User: The target is Elongation factor P C-terminal domain-containing protein.

Target sequence: MRISDLTKGDIIKLENKIYEVVNIKHTHMGRGSANLTLVLKNVQTNQSLEKKFKPDENIEYLEVDKERLIFTHTDKNYFYFKKNDKNYTLSKNLFSYLEKFLKPDLEVVGFFDEEDNLLWIELPKIIEYKVVSAPPEFKGGSVQRSYKPVKIETGYEVKAPFFIKEGDIIKVNTETGEYVERVQK

Starting minibinder: ETIAEIMRRILRRLKNKYFDLLVAVDEEINVYESIIGKLFAMMVAAKKSGTDPELYEFLKDKVEELEDELEDLRDLKAEIEEIIEEIHRAMKAL

Structure prediction before any mutation:
Amino acid sequence: MRISDLTKGDIIKLENKIYEVVNIKHTHMGRGSANLTLVLKNVQTNQSLEKKFKPDENIEYLEVDKERLIFTHTDKNYFYFKKNDKNYTLSKNLFSYLEKFLKPDLEVVGFFDEEDNLLWIELPKIIEYKVVSAPPEFKGGSVQRSYKPVKIETGYEVKAPFFIKEGDIIKVNTETGEYVERVQK
Amino acid sequence: ETIAEIMRRILRRLKNKYFDLLVAVDEEINVYESIIGKLFAMMVAAKKSGTDPELYEFLKDKVEELEDELEDLRDLKAEIEEIIEEIHRAMKAL
């Protein structure tokens, strides 16, 4: 497929890595040349990069379908998801960043090839988590804008404001891993 | 590249756009459910206190309005789900 035929949301393979096209920017580089800048997201690491291409360059395009999945559980080697009564897995080694965020019954978007193989998943951008452990609030002498590590229900630590306590529900950005806000009752 | 392959790609892109819309509608449904829940709690508290019957009636009317809008969003969600399934079937027929 030519670079000029891509649209947002298309899936490409570049240097043996799978990327989602997040954005396409048209740029004019001096006399007579036009370039396309692709904003790409690596589907395994969730890391972004930008690359410039000539419009007539060829790229490997992948035919991929989106479906809703429910995360069920994990074992030593795999994350397990279901669609209806069918189960799917992702390797923990390839998708290690997911361990911080996946909690039972979480709905995610699954990406499938034409043979019904799960290639990757996409987390919601914002997820609510119960805080299961937090250091005590420190009143005297502390910097009020200080952040402290709290443990969320997935077992992972998130830096949160000092006023966050055990039992609170917090919103976490899954793209940055950062605290967003406390959920108000 | 065949005509069927081109048509399937176009349909898949369209299906994926409707899928993104479905996710956005679900997010809006969640917002409505949260707001309705908060207003309903306020309505119950106002009824229990009995000190401001005009506040109670105001909150009751707002909850009812939002519940009607939520039903419209749920209907829209169901329509989008049907469109996605129709596109999927059309792709398989190629």

Advisor: Every structure and effect described here is a computed prediction, not a measurement.

User: How does the binder variant Arg13→Leu/Asp20→Asn rank against its parent, the starting design?

Advisor: Far below it in predicted binding. In the parent's first helix, Arg13 bonds to the backbone of target Asp5 and pairs with target Asp10, while Asp20 pairs with target Lys66. Both binder charges disappear, and no reliable pose emerges.

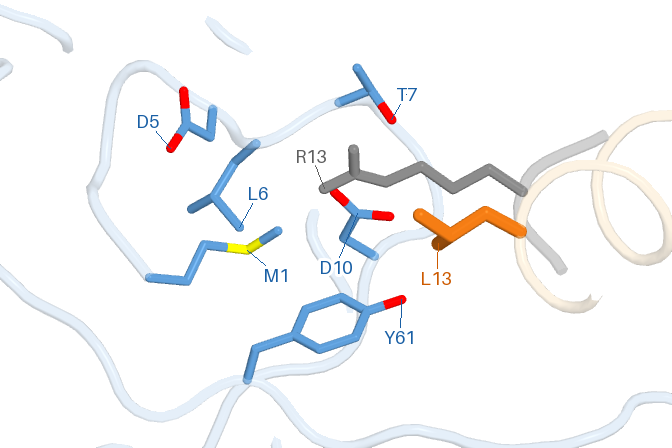
Arg13→Leu near target Asp5 and Asp10, with the old side chain gray, the new orange and target residues blue. Only one of the repeated predictions is pictured each time, with dashes for its possible hydrogen bonds; only those that persist from model to model count as bonds in the text.

User: Does Arg13→Lys/Asn16→His make the binder stick better?

Advisor: No, predicted binding worsens. Lys13 keeps the salt bridge to target Asp10, and His16 adds a backbone hydrogen bond to target Val64. However, binder Arg9 loses its bridge to target Glu63, and binder Arg12 its packing against target Asp65, which may outweigh that addition.

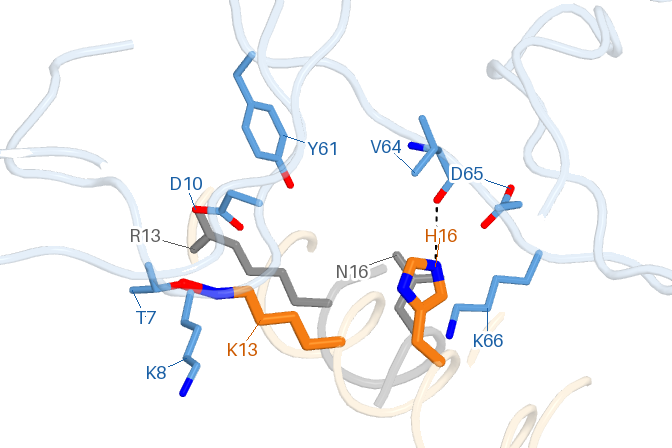
Arg13→Lys/Asn16→His near target Asp10, Val64 and Lys66.

User: Is Asn16→Lys/Phe19→Gln a gain or a loss?

Advisor: A large predicted loss, with no dependable pose. The parent's Phe19 lies against target Lys66, Glu67, Arg68 and Val109. Glutamine may be too polar for that patch, and Lys16 may repel target Lys66.

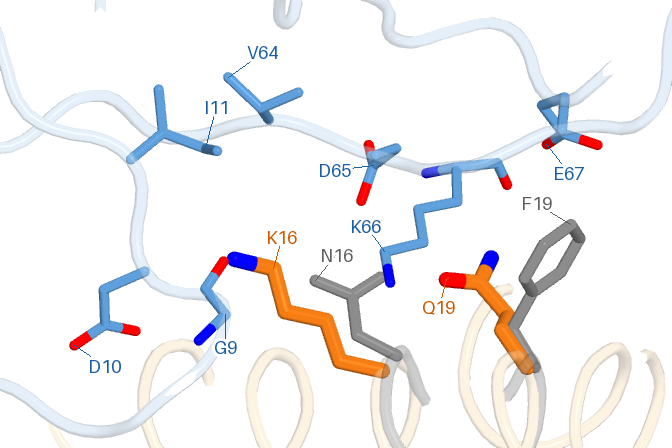
Asn16→Lys/Phe19→Gln overlaid on the parent's pose, near target Asp65, Lys66 and Glu67.

User: Is Arg12→Phe/Leu22→Ile worse than the parent?

Advisor: Yes, it is predicted to be worse. Phe12 still packs but gives up arginine's salt bridges to target Glu63, Asp65 and Glu114. Ile22 only grazes target Arg68, where leucine rests against it. Either change could be responsible.

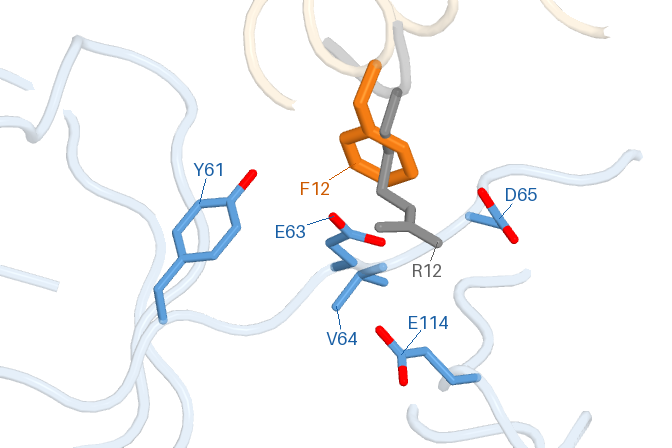
Arg12→Phe near target Glu63, Val64 and Asp65.

User: Where does Arg12→Asn/Asn16→Tyr rank?

Advisor: Far below the parent, and the prediction cannot place it reliably. Asn12 cannot form arginine's salt bridges, and tyrosine may be too bulky where binder Asn16 meets target Lys66.

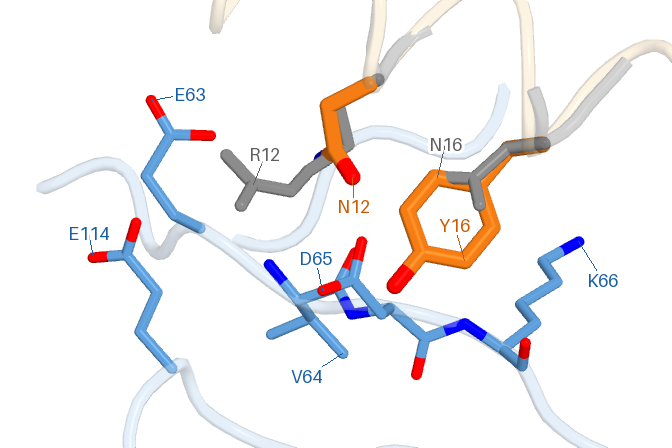
Arg12→Asn/Asn16→Tyr overlaid on the parent's pose, near target Glu63, Asp65 and Lys66.

User: Does Arg13→Met/Asn16→Tyr improve binding?

Advisor: No, modelled binding is much worse, with no settled pose. Methionine lacks the charge that pairs with target Asp10. Tyr16 again accompanies a collapse, though neither variant isolates it.

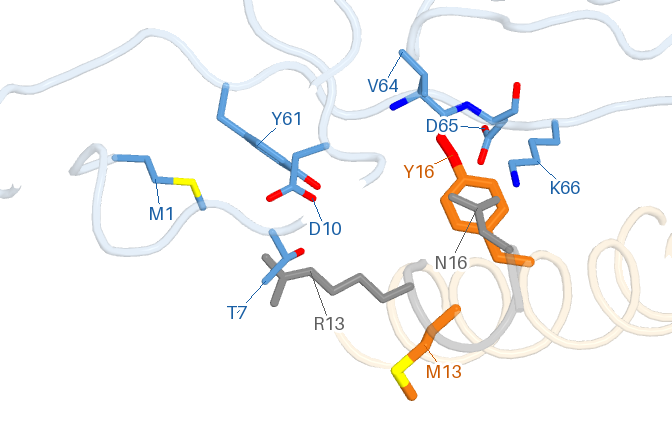
Arg13→Met/Asn16→Tyr near target Asp10, Val64 and Lys66.

User: Is Arg12→Leu/Lys15→Glu a gain or a loss?

Advisor: A heavy predicted loss, leaving the pose uncertain. Both original residues form salt bridges with target Asp65. The variant removes both and puts an acid nearby, plausibly turning attraction into repulsion.

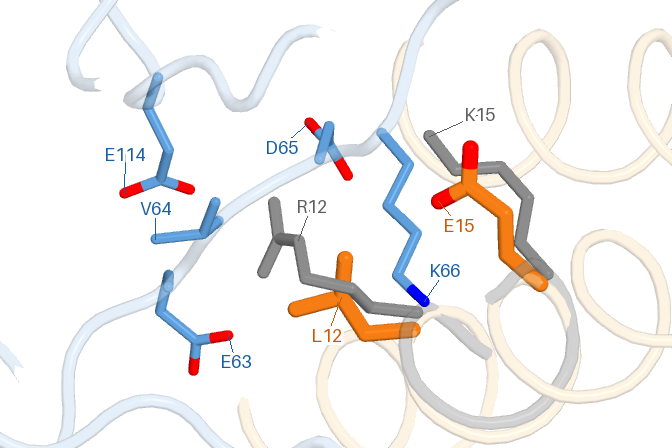
Arg12→Leu/Lys15→Glu overlaid on the parent's pose, near target Glu63, Asp65 and Glu114.

User: Does Arg13→Leu/Leu22→Ala bind less well?

Advisor: Yes, it is expected to. Leu13 finds no lasting partner, and the short Ala22 hardly reaches target Arg68. A pose survives here, unlike with Arg13→Leu/Asp20→Asn, hinting that binder Asp20 matters.

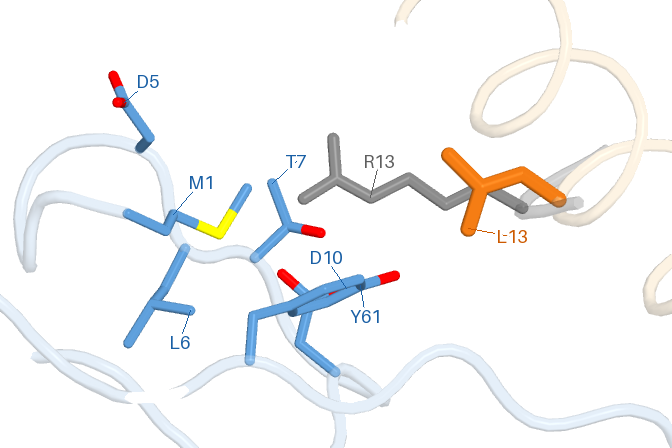
Arg13→Leu near target Asp5, Asp10 and Tyr61.

User: How does Asn16→Asp/Asp26→Asn rank?

Advisor: Below the parent in the predictions. Asp16 still leans on target Lys66, but neutral Asn26 loses the salt bridge to target Arg68. Binder Arg9 and Arg12 also shed contacts, so the cost may be spread along the helix.

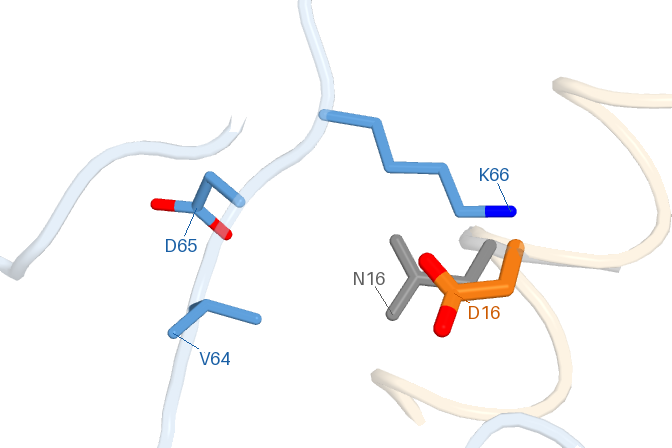
Asn16→Asp near target Val64, Asp65 and Lys66.

User: Does Arg12→Ile/Ser34→Gly make the binder stick better?

Advisor: Yes, predicted binding improves, and this variant becomes the parent. Ile12 keeps the packing against target Glu63 and Asp65, while binder Arg8 takes over the bridges to target Glu63 and Glu114. Position 12 may therefore manage without a charge when a neighbour supplies one. Binder position 34 has no stable contact before or after, but its contribution cannot be separated.

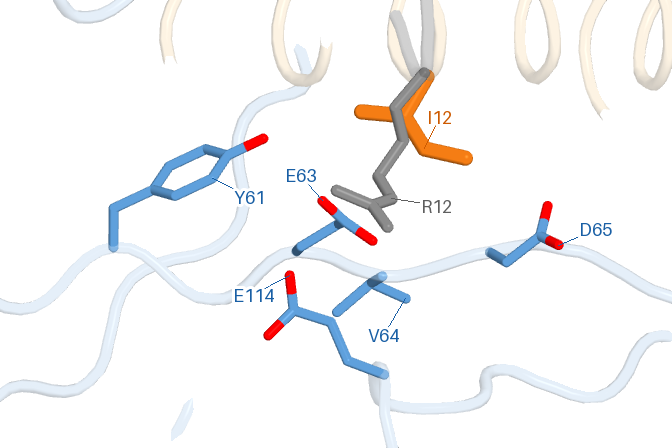
Arg12→Ile near target Glu63, Asp65 and Glu114.

User: On this new parent, is Asp26→Glu/Leu59→Ala a gain or a loss?

Advisor: A predicted loss. Glu26 keeps the bridge to target Arg68 but sits near target Glu107, a like charge. Leu59, in the binder's second helix, has no steady contact with the target, so shrinking it might instead disturb the fold.

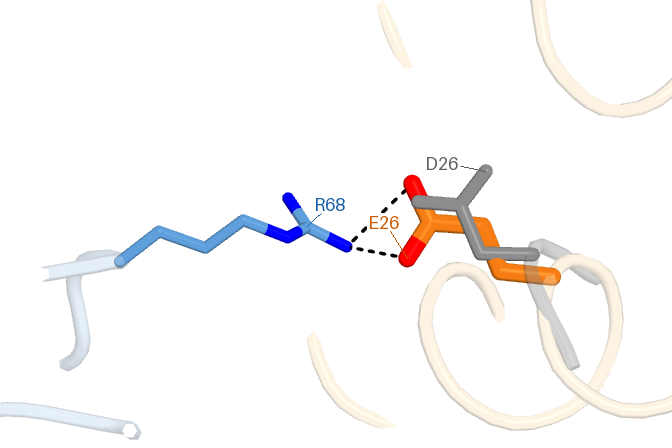
Asp26→Glu beside target Arg68.

User: Is Val23→Thr/Arg74→Glu worse than the parent?

Advisor: Yes, as modelled. Thr23 loses valine's faint touch on target Arg68, binder position 74 stays off the interface, and binder Glu81 gains a bridge to target Arg68. These contacts do not explain the decline.

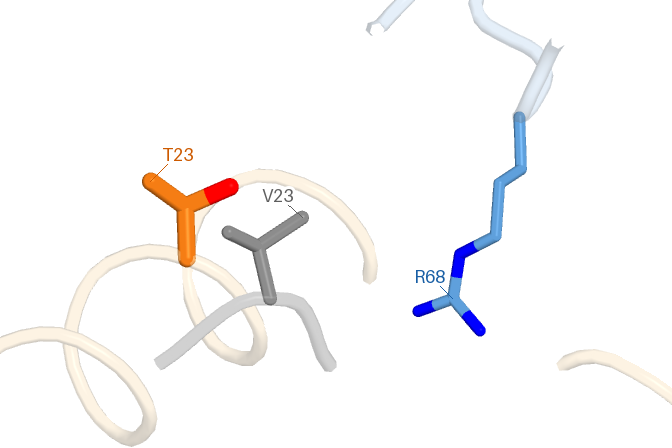
Val23→Thr beside target Arg68.

User: Where does Val23→Thr/His88→Arg rank?

Advisor: Below the parent in computed binding. Thr23 only brushes target Arg68, while position 88 in the second helix trades a hydrogen bond to target Asp65 for a bridge to target Glu67. Binder Arg8 loses both its bridges as binder Arg13 picks up target Glu63, leaving no clear cause.

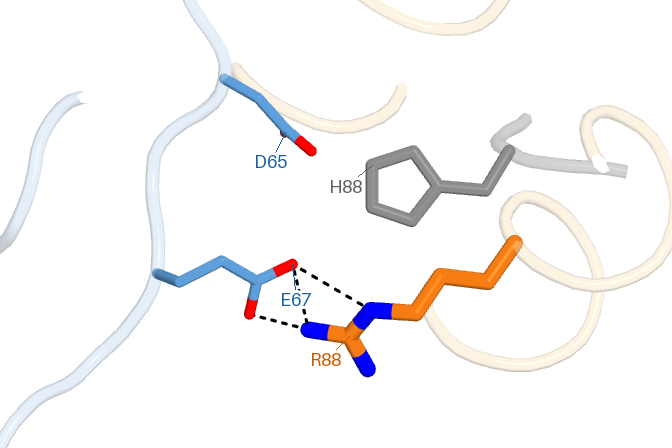
His88→Arg near target Asp65 and Glu67.

User: Does Asn30→Thr/Lys47→Gln improve binding?

Advisor: No, predicted binding stays roughly where it is, and the parent is kept. Neither position holds a steady contact in this pose, before or after the change.

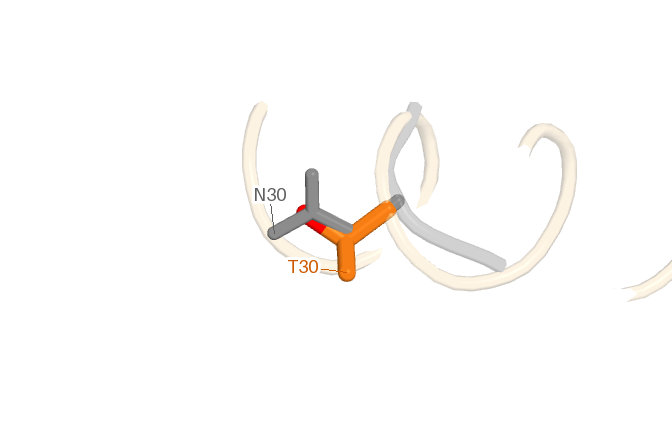
Asn30→Thr, with no target residue close enough to draw.

User: Is Arg9→Met/Asp26→Glu a gain or a loss?

Advisor: A large predicted loss. Arg9 rests against target Met1 and Tyr61, whereas Met9 lies against target Glu63, and binder Arg8 loses its bridges. Glu26 again approaches target Glu107, so repulsion may contribute.

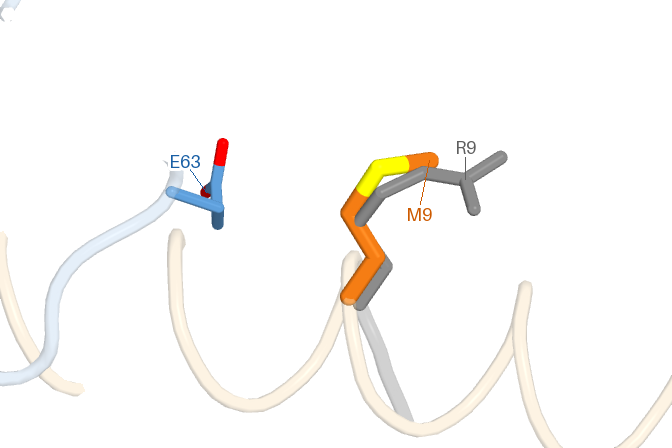
Arg9→Met near target Glu63, with the old binder laid onto the new pose.

User: Is Arg13→Val/Lys15→Glu worse than the parent?

Advisor: Yes, far worse by prediction, with no trustworthy pose. The parent's Arg13 engages target Asp5, Thr7 and Asp10, and its Lys15 holds target Asp65 and the Lys66 backbone. Losing both positive charges and adding an acid probably suits this acidic surface poorly.

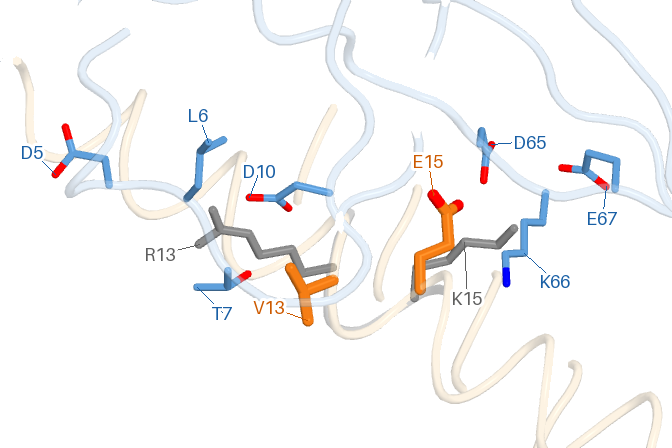
Arg13→Val/Lys15→Glu overlaid on the parent's pose, near target Asp10, Asp65 and Lys66.

User: How does Ile12→Thr/Phe19→Trp rank?

Advisor: Far below the parent in predicted binding, and its placement is unresolved. Threonine offers less nonpolar surface to target Glu63 and Asp65, and tryptophan may be too large for the patch around target Lys66 and Val109.

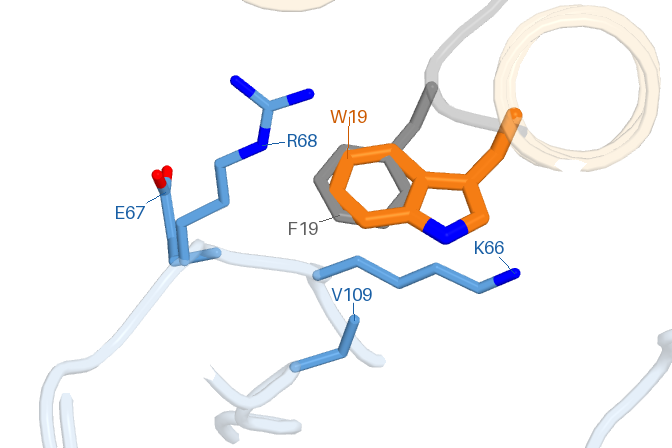
Phe19→Trp near target Lys66, Glu67, Arg68 and Val109.

User: Does Phe19→Ile/Val23→Thr make the binder stick better?

Advisor: Yes, predicted binding improves, and both changes are kept. Ile19 packs against target Lys66 and Val109 but releases Glu67 and Arg68, while Thr23 skims target Val109. The pose shifts: binder Arg13 bridges to target Glu63 and binder Lys15 to target Glu67, as binder Arg8 loses its bridges. Since Thr23 also appears in two losing variants, the smaller Ile19 may be what lets the helix reseat, though no variant isolates it.

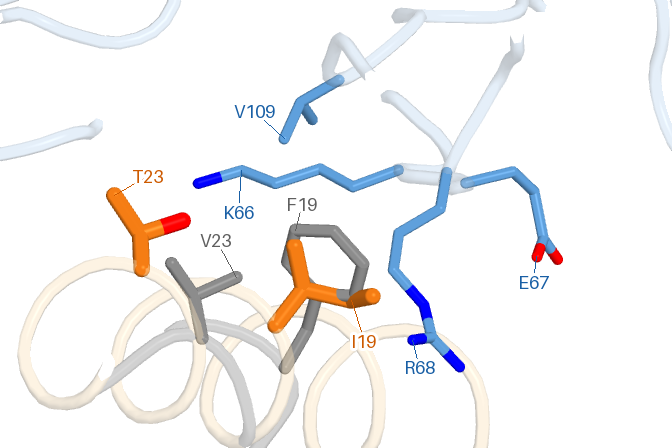
Phe19→Ile/Val23→Thr near target Lys66, Arg68 and Val109.

User: Which design is best overall?

Advisor: The one carrying Arg12→Ile/Phe19→Ile/Val23→Thr/Ser34→Gly. It is predicted to bind far better than the start, with a confidently modelled interface.

Final sequence: ETIAEIMRRILIRLKNKYIDLLTAVDEEINVYEGIIGKLFAMMVAAKKSGTDPELYEFLKDKVEELEDELEDLRDLKAEIEEIIEEIHRAMKAL

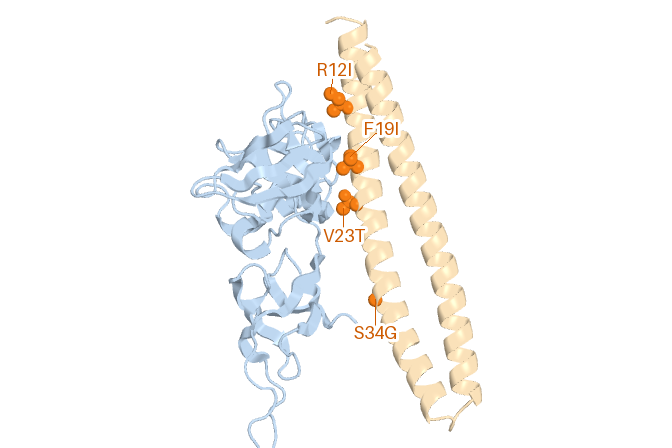
The final complex, with the target pale blue, the binder pale orange and side chains that differ from the start as orange spheres.

User: What does this target want from a binder?

Advisor: The predictions favor a helix lying along target residues Glu63 to Arg68, combining compact nonpolar side chains with matched charges. In the best design, binder Ile12 packs against target Asp65, Ile19 against target Lys66 and Val109, and Leu22 against target Arg68. Positive Arg9, Arg13 and Lys15 on the binder meet target Glu63, Asp65 and Glu67. Binder Asp20 pairs with target Lys66, and the binder's small, neutral Asn16 hydrogen-bonds to the target backbone at Val64 and Lys66.

The final pose also reaches further. Binder Glu27, Lys38 and Glu81 form salt bridges with target Lys125, Glu181 and Arg68, respectively. Binder Asn30 now meets target Ile126 and Lys171, so its earlier tolerance of change may no longer hold.

The predictions disfavor variants that replace binder Arg9, Arg13 or Asn16, put an acid at 15, place glutamine or tryptophan at 19, neutralize Asp20, swap Leu22 for isoleucine or alanine, or turn Asp26 into asparagine or glutamate. At binder position 12, isoleucine is the only replacement found in an improved variant. Because all the changes come in pairs, each of these preferences remains an inference.